The starting design was an antibody Fv with no dependable position on its target, a DUF6471 domain-containing protein from Corallincola. All structures and effects described here came from structure prediction, and binding was never measured.

Target: MTTDTPPAFDSVIKRLVRTMMAQSGMTYAELSKQLYLQFGTTQLDNNLRSKVNKGKMSADLFIQILSVCKFSVSPEIVKQVIEATQSQ

Starting Fv: VH: QVQLQQSGAEVMKPGASVKISCKGTGYTFTDSVMEWVKQRPGHGLERIGEIFLPFDDTNYNEKFRGKATFTADKSSKTAYMQLSSLTSEDSAVYYCARMTIGGEPTGYWGQGTSVTVSS VL: DVLMTQTPLSLPVSLGDQASISCRSSQSLDNLLGNSFLEWYLQKPGQSPKLLIYKASNRFSGVPDRFSGSGSGTDFTLKISRVEAEDLGVYYCFQISNTPDTFGGGTKLEIK

Here is the predicted structure of the unmutated complex.
């Protein structure tokens, strides 16, 4: 059964991170490796998967993921994220 | 303070297998990447592959798929590379190396392990 | 896989010469912040490789300032302003931006 409510912010973040991983060909292991190599950021498998699955992460981790995945944020993506915060 | 200590030289017969160890101290072993590199006499460095320890995730150069197998024992802080079905082409010095990390350039290499395959 | 091409393969010099070594990658080594994940190593005869330069242009601790790295994207250069005898050996570039991590083929710096 589907709902008519707009997607929650966390759901938008989850979808966006998974899109970044798919476009860049990143597995969780490779994403975690590149976060470590490029930024010194340590993410254990369970922590990274959980943060992505829940759409809950710190802003710095999210920006690091953007950078590692070489993902450009379009104005349309910014609009989607902002609309998700306002629907709550 | 980072140290990568490899096992000693090996003389092997064709068709045998050998397991090379690399003990890493002076850093957090379990969060790291361990690289394995081959160098034949008079040749350049040839990447065999790597293991990313938090996930035990291995990545092999296609040339070495089926030849090399990486494992690690996190409690003893030791990485291993097994080479199977040895031939004279496998006679080389083998290095383990720690990858440089973020803002901390830590590209340390082990001393090398010589493997000689004699007929 | 990211292919790393070094030129020249051999670079004969006289002591005191300037030396320049090129490394080209088949894909960009940059992240969105503009950091280039390219390293330079020197392997002297009978020794393990030693790190010289990381992130394309940063000298590792203890590396003399006659060594400089430059470049971004896919094109990188290592320069030695005045070659000394201790600089002889084989130079390798190495990328860590994309799995699998890959070496260049090496450049042998040797006396004419």
């Amino acid at each position: 059964m589907t709902t008519d409510t707009p997607p929650a912010f966390d759901s938008v973040i989850k979808r966006l991170v998974r899109t970044m991983m798919a476009q860049s060909g990143m597995t969780y292991a490779e994403l975690s490796k590149q976060l470590y190599l490029q930024f010194g950021t340590t993410q254990l498998d369970n922590n990274l998967r959980s943060k992505v699955n829940k759409g809950k992460m710190s802003a710095d981790l999210f920006i690091q993921i953007l950078s590692v995945c070489k993902f450009s944020v379009s104005p349309e993506i910014v609009k989607q994220v902002i609309e998700a915060t306002q629907s709550q | 303070q980072v140290q990568l200590q490899q096992s000693g030289a090996e003389v092997m017969k064709p068709g045998a297998s050998v397991k090379i160890s690399c003990k890493g101290t002076g850093y957090t072993f379990t969060d790291s990447v361990m690289e394995w590199v081959k160098q034949r006499p008079g040749h350049g460095l040839e990447r065999i592959g790597e293991i990313f320890l938090p996930f035990d995730d291995t990545n092999y150069n296609e040339k070495f798929r089926g030849k090399a197998t990486f494992t690690a024992d996190k409690s003893s802080k030791t990485a291993y590379m097994q080479l199977s079905s040895l031939t004279s082409e496998d006679s080389a010095v083998y290095y383990c190396a720690r990858m440089t990390i973020g803002g901390e350039p830590t590209g340390y290499w082990g001393q090398g392990t010589s493997v000689t395959v004699s007929s | 896989d990211v292919l790393m091409t070094q030129t020249p393969l051999s670079l004969p010099v006289s002591l005191g010469d300037q030396a320049s070594i090129s490394c080209r990658s088949s894909q960009s080594l940059d992240n969105l912040l503009g950091n280039s994940f390219l390293e330079w190593y020197l392997q002297k005869p009978g020794q393990s490789p030693k790190l010289l330069i990381y992130k394309a242009s940063n000298r590792f601790s203890g590396v003399p300032d006659r060594f400089s790295g430059s470049g971004s994207g896919t094109d990188f250069t290592l320069k030695i302003s005045r070659v000394e005898a201790e600089d002889l050996g084989v130079y390798y570039c190495f990328q860590i931006s994309n799995t699998p991590d890959t070496f260049g083929g090496g450049t042998k710096l040797e006396i004419k």

Binder residues are marked HC (heavy chain) or LC (light chain) and numbered sequentially along each chain, not by an antibody scheme. Residues without a chain label belong to the target.

The first design changed HC Asp31 to Tyr in CDR-H1, where the old residue had no contacts that could be trusted. Predicted affinity increased, and this became the baseline. The tyrosine packed against Tyr36, Thr42 and Leu44, hydrogen bonded to the Gln43 backbone, and used its own backbone to bond to Tyr36. A large ring probably suited this partly hydrophobic patch between helix and loop better than a short acid.

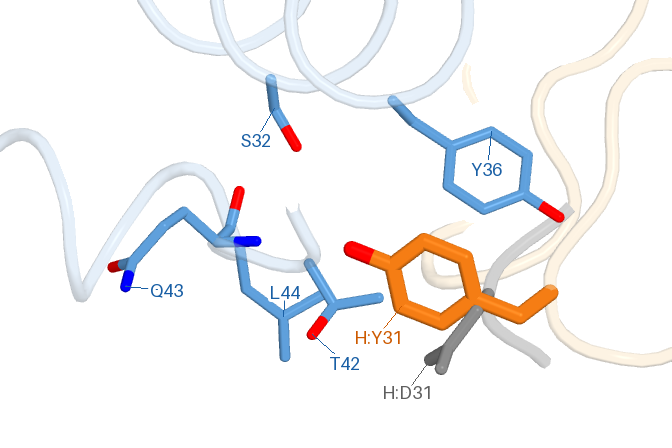
HC Asp31 to Tyr near target Tyr36, Thr42, Gln43 and Leu44, with the old side chain gray, the new one orange and the target blue. Dashes in these pictures mark polar contacts in a single prediction; only those that persist from model to model count as bonds in the text.

Next came HC Tyr31 to Ser with HC Gly102 to Leu. Besides replacing that ring, this altered a CDR-H3 glycine that made backbone-to-backbone hydrogen bonds with Tyr36 and Leu37. The predicted effect was strongly negative. No reliable pose remained, perhaps because serine could not cover the patch or leucine crowded the close backbone approach.

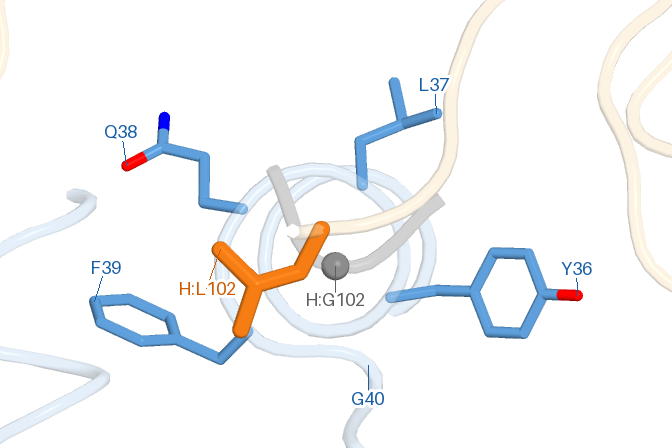
HC Gly102 to Leu beside target Tyr36 through Gly40.

Another design combined HC Val33 to Pro, LC Asp30 to Ser and LC Phe37 to Leu. The valine had rested against Lys33 and Leu37, the aspartate had grazed Lys70, and the phenylalanine had packed against Gln38. Predicted affinity fell sharply. The placement became uncertain; proline may have distorted CDR-H1, but the changes could not be separated.

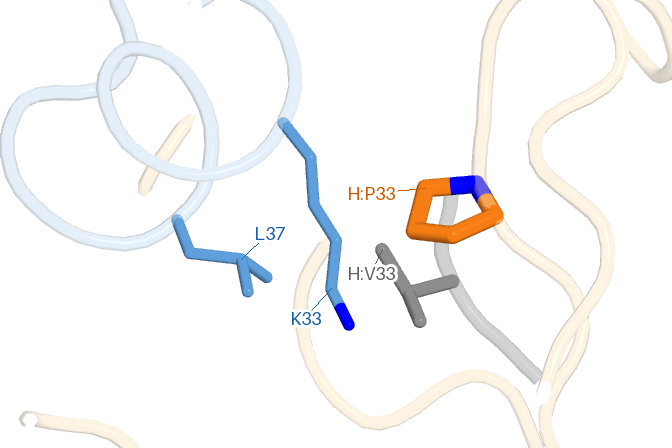
HC Val33 to Pro with target Lys33 and Leu37.

HC Glu50 to Arg, HC Gly103 to Met and LC Asn98 to Leu followed. The old residues supplied, respectively, a salt bridge to Lys33, a backbone hydrogen bond with Leu37 and a hydrogen bond to Lys70. The combination was expected to reduce affinity. It gave no trustworthy pose, and placing arginine opposite a lysine was one plausible cause.

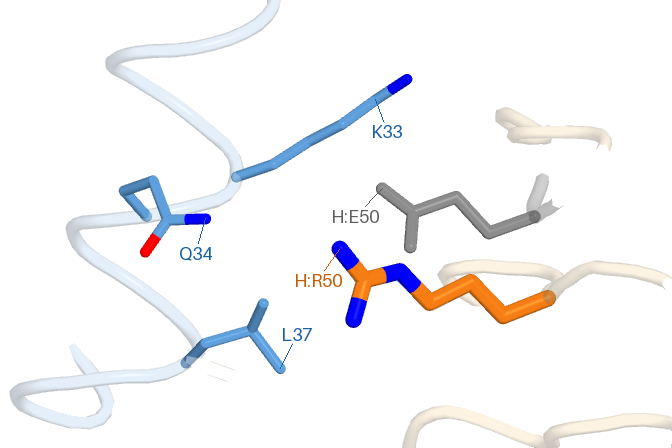
HC Glu50 to Arg near target Lys33, Gln34 and Leu37.

HC Phe52 to Ile and HC Phe55 to Tyr, both in CDR-H2, were tried with LC Phe37 to Gln. HC Phe52 had lain against Ser32, Lys33 and Tyr36, HC Phe55 against Ala29, Ser32, Leu44 and Asp45, and LC Phe37 against Gln38. Predicted affinity decreased greatly. The Fv had no clear position, possibly because so much aromatic packing was disturbed at once.

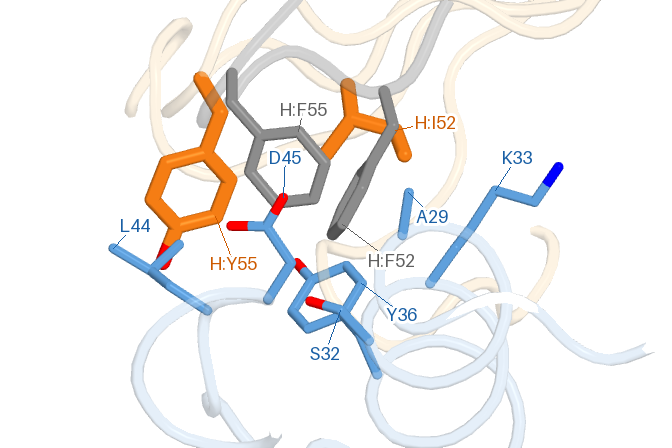
HC Phe55 to Tyr and HC Phe52 to Ile, overlaid on the baseline pose near target Ala29, Ser32, Lys33 and Tyr36.

The next design took HC Phe52 to Gln, LC Phe37 to Leu and LC Thr99 to Asn. It replaced two of those same rings and a CDR-L3 threonine that hydrogen bonded to Glu30 and Lys33. The predicted effect was heavily negative, again without a dependable pose. Both rings may have helped seat the Fv on the helix, though neither was tested alone.

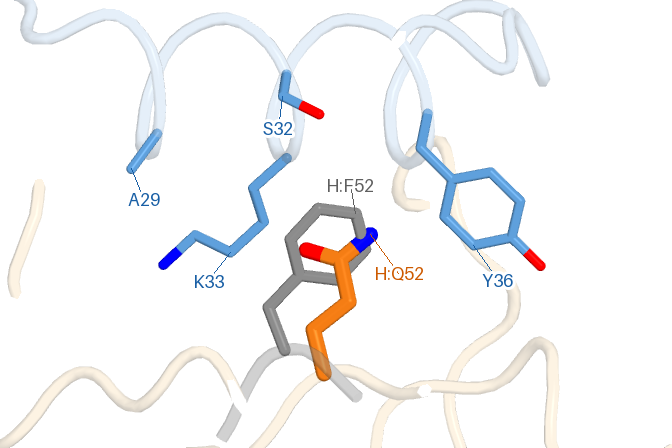
HC Phe52 to Gln, overlaid on the baseline pose by target Ser32, Lys33 and Tyr36.

HC Glu50 to Asp was then paired with HC Phe55 to Ile, altering the salt bridge partner of Lys33 and the ring beside Ala29 and Leu44. This was expected to enhance affinity greatly, and both changes entered the baseline. The aspartate kept the salt bridge, the isoleucine packed against just Ala29 and Asp45, and LC Asp30 gained a backbone hydrogen bond to Lys70. Smaller side chains may have let CDR-H2 settle more comfortably, although the contacts did not explain so large a gain.

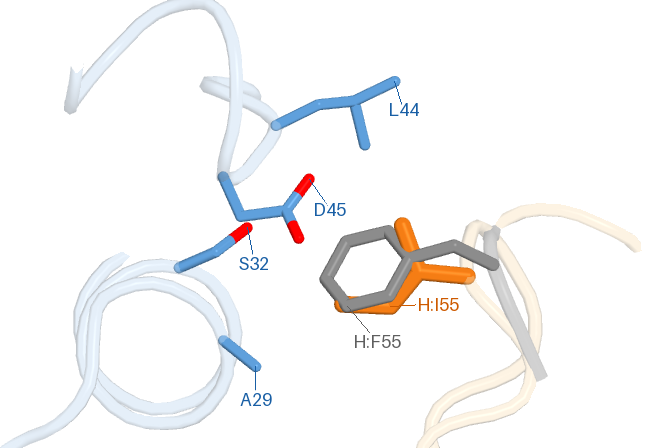
HC Phe55 to Ile among target Ala29, Ser32, Leu44 and Asp45.

HC Tyr31 to Asp came with LC Asn31 to Asp and LC Leu33 to Thr. The tyrosine still covered its patch, while in CDR-L1 the asparagine brushed Gln38, Phe39, Ser67 and Lys70 and the leucine packed against Phe39. Predicted affinity dropped steeply. HC Asp31 kept only the backbone bond to Tyr36, LC Asp31 made glancing contacts, and LC Thr33 had no lasting partner. Lost hydrophobic packing on both chains was the likely cost.

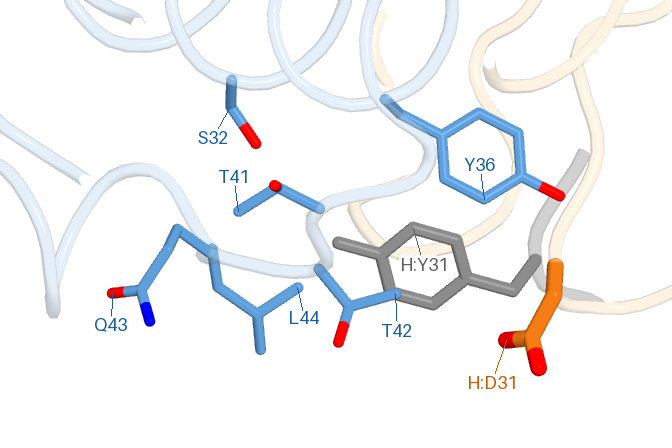
HC Tyr31 to Asp facing target Tyr36 and Thr41 through Leu44.

Then HC Tyr31 to Lys was combined with HC Asp50 to Glu, varying the ring on the patch and the acid at Lys33. The predicted effect was very negative. The glutamate still formed the salt bridge, but the lysine reached only Tyr36, and HC Met99 lost its packing on Leu37. A flexible chain apparently could not stand in for the ring, and the longer acid may have contributed.

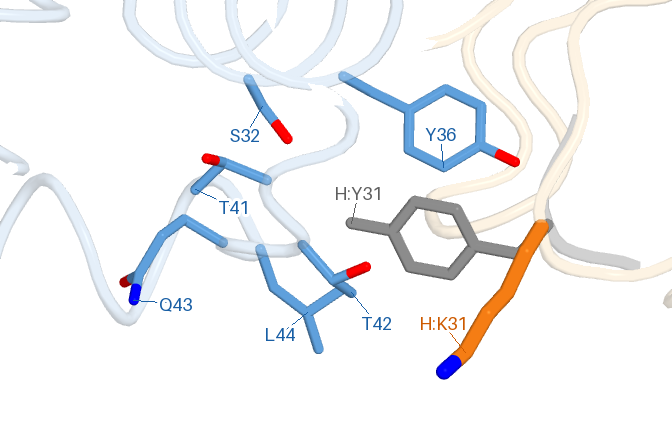
HC Tyr31 to Lys with target Tyr36, Thr42 and Leu44.

HC Ile55 to Tyr and HC Thr100 to Tyr replaced one residue packed against Ala29 and Asp45 and another that skimmed Leu37. A large decrease in affinity was predicted. HC Tyr55 hydrogen bonded to Ser32 and the Asp45 backbone, and HC Tyr100 packed against Leu37. However, HC Phe52 lost Tyr36 and HC Met99 lost Leu37, suggesting that the added bulk displaced existing contacts.

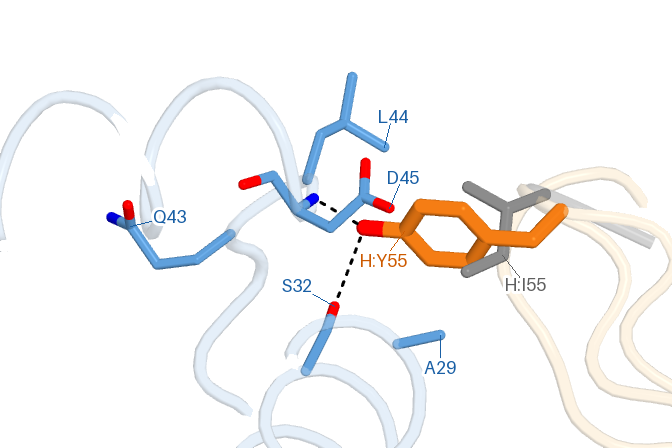
HC Ile55 to Tyr near target Ala29, Ser32, Leu44 and Asp45.

HC Tyr31 to Lys was also tried with LC Leu32 to Ile. The tyrosine spanned Tyr36 and the neighboring loop, and the leucine packed against Leu66 and Ser67. Predicted affinity decreased. The lysine retained only its backbone bond, and the isoleucine held Ser67 but missed Leu66, so thinner packing at both sites probably mattered.

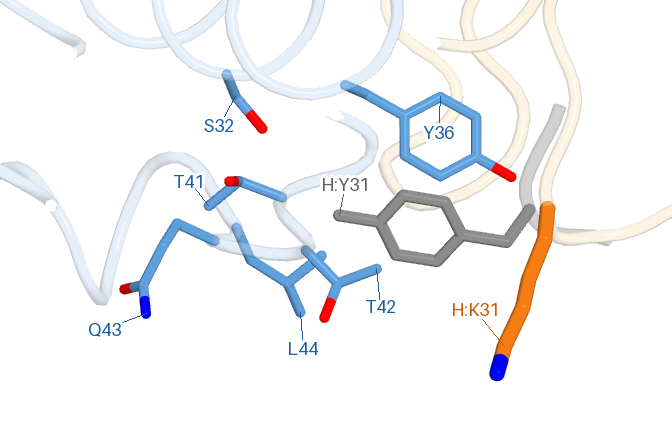
HC Tyr31 to Lys beside target Ser32, Tyr36 and Thr41 through Leu44.

LC Ser28 to Asp changed a residue in only faint contact with Lys70. Predicted affinity was essentially unchanged, and the baseline stayed. The aspartate bonded to Lys70 through its backbone but formed no salt bridge, so its charge seemed to add little.

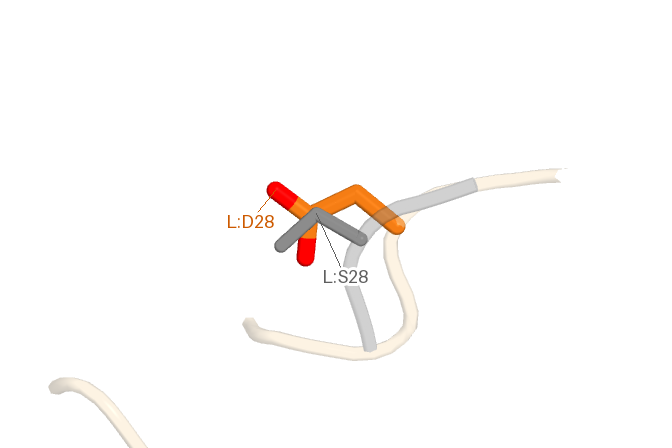
LC Ser28 to Asp, with no target residue near enough to draw.

HC Ile101 to Val, LC Leu32 to Tyr and LC Ile96 to Gln were made together. The old residues had packed against Tyr36, packed against Leu66 and Ser67, and grazed Gln34 and Gln38, respectively. The predicted effect was positive, and all three joined the baseline. The valine kept Tyr36, and the glutamine just brushed Leu37. The tyrosine preserved its predecessor's packing and traded a backbone bond to Ser67 for a hydrogen bond to the Phe71 backbone. That extra reach may have helped, though it was not isolated.

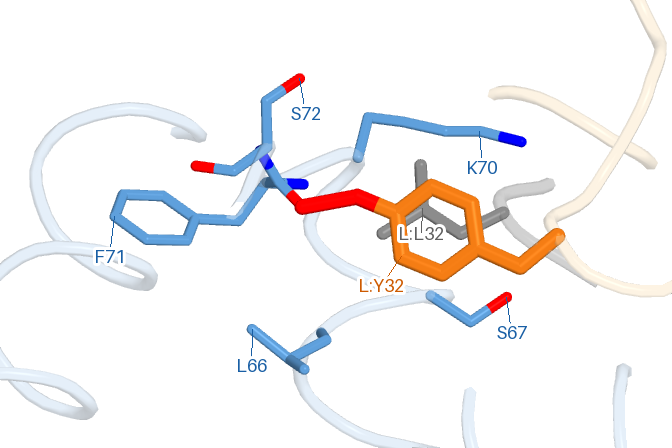
LC Leu32 to Tyr near target Leu66, Ser67, Lys70 and Phe71.

HC Tyr31 to Asp and HC Ile55 to Phe restored two starting residues, replacing side chains packed against Tyr36, Thr42 and Leu44 and against Ala29 and Asp45. This was expected to reduce affinity substantially. The phenylalanine added Ser32, but the aspartate hardly reached Tyr36 or Leu44, and HC Met99 lost Leu37. Uncovering the patch probably outweighed the new backbone bonds in CDR-H3.

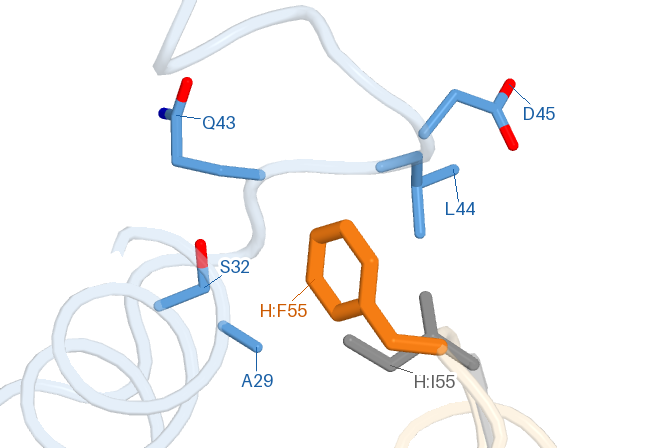
HC Ile55 to Phe with target Ala29, Ser32, Leu44 and Asp45.

HC Tyr31 to Asp was also combined with HC Val101 to Pro and LC Tyr32 to Leu. The heavy chain residues both touched Tyr36, and the light chain tyrosine bridged Leu66, Ser67 and Phe71. Predicted affinity decreased markedly. The proline still packed against Tyr36, but the aspartate kept only its backbone bond, the leucine lacked the Phe71 bond, and HC Pro54 lost Leu44. Giving up both tyrosines likely loosened two separate parts of the interface.

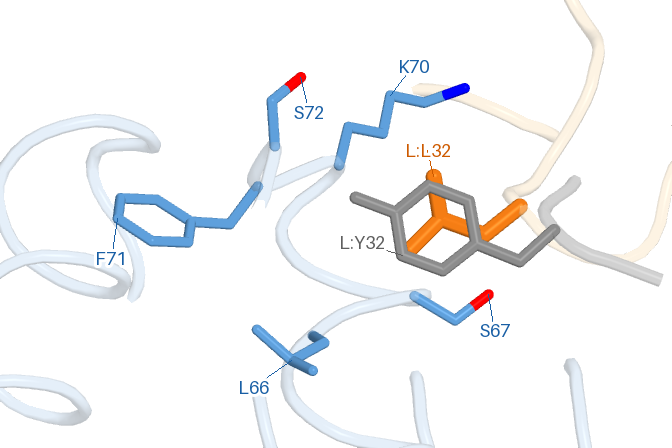
LC Tyr32 to Leu beside target Leu66, Ser67 and Phe71.

The best design overall carried HC Tyr31, HC Asp50, HC Ile55, HC Val101, LC Tyr32 and LC Gln96. It had a confidently modeled interface and far higher predicted affinity than the start.

Its sequence: VH: QVQLQQSGAEVMKPGASVKISCKGTGYTFTYSVMEWVKQRPGHGLERIGDIFLPIDDTNYNEKFRGKATFTADKSSKTAYMQLSSLTSEDSAVYYCARMTVGGEPTGYWGQGTSVTVSS VL: DVLMTQTPLSLPVSLGDQASISCRSSQSLDNYLGNSFLEWYLQKPGQSPKLLIYKASNRFSGVPDRFSGSGSGTDFTLKISRVEAEDLGVYYCFQQSNTPDTFGGGTKLEIK

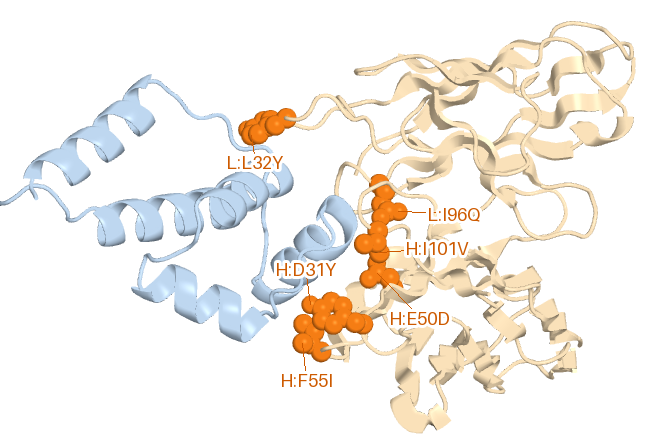
The whole final complex, with the target pale blue, the binder pale orange and side chains that differ from the start as orange spheres.

For this target, the predictions favored a tyrosine at HC 31 covering Tyr36, Thr42 and Leu44, the only gain traced to a single change. Along the helix they favored a short acid at HC 50 for Lys33 and a compact hydrophobic residue at HC 55 for Ala29. HC Val33, HC Phe52, HC Met99, HC Val101 and LC Phe37 supplied the packing from Ser32 to Gln38, while HC Gly102 brought its backbone to Leu37. At LC 32, the favored side chain was a tyrosine reaching Leu66, Ser67 and the Phe71 backbone.

They disfavored small or charged residues at HC 31, a positive charge facing Lys33, rings at HC 55, side chains on the CDR-H3 glycines, and loss of HC Phe52 or LC Phe37. Most of these warnings came from combined changes, so each is tentative on its own.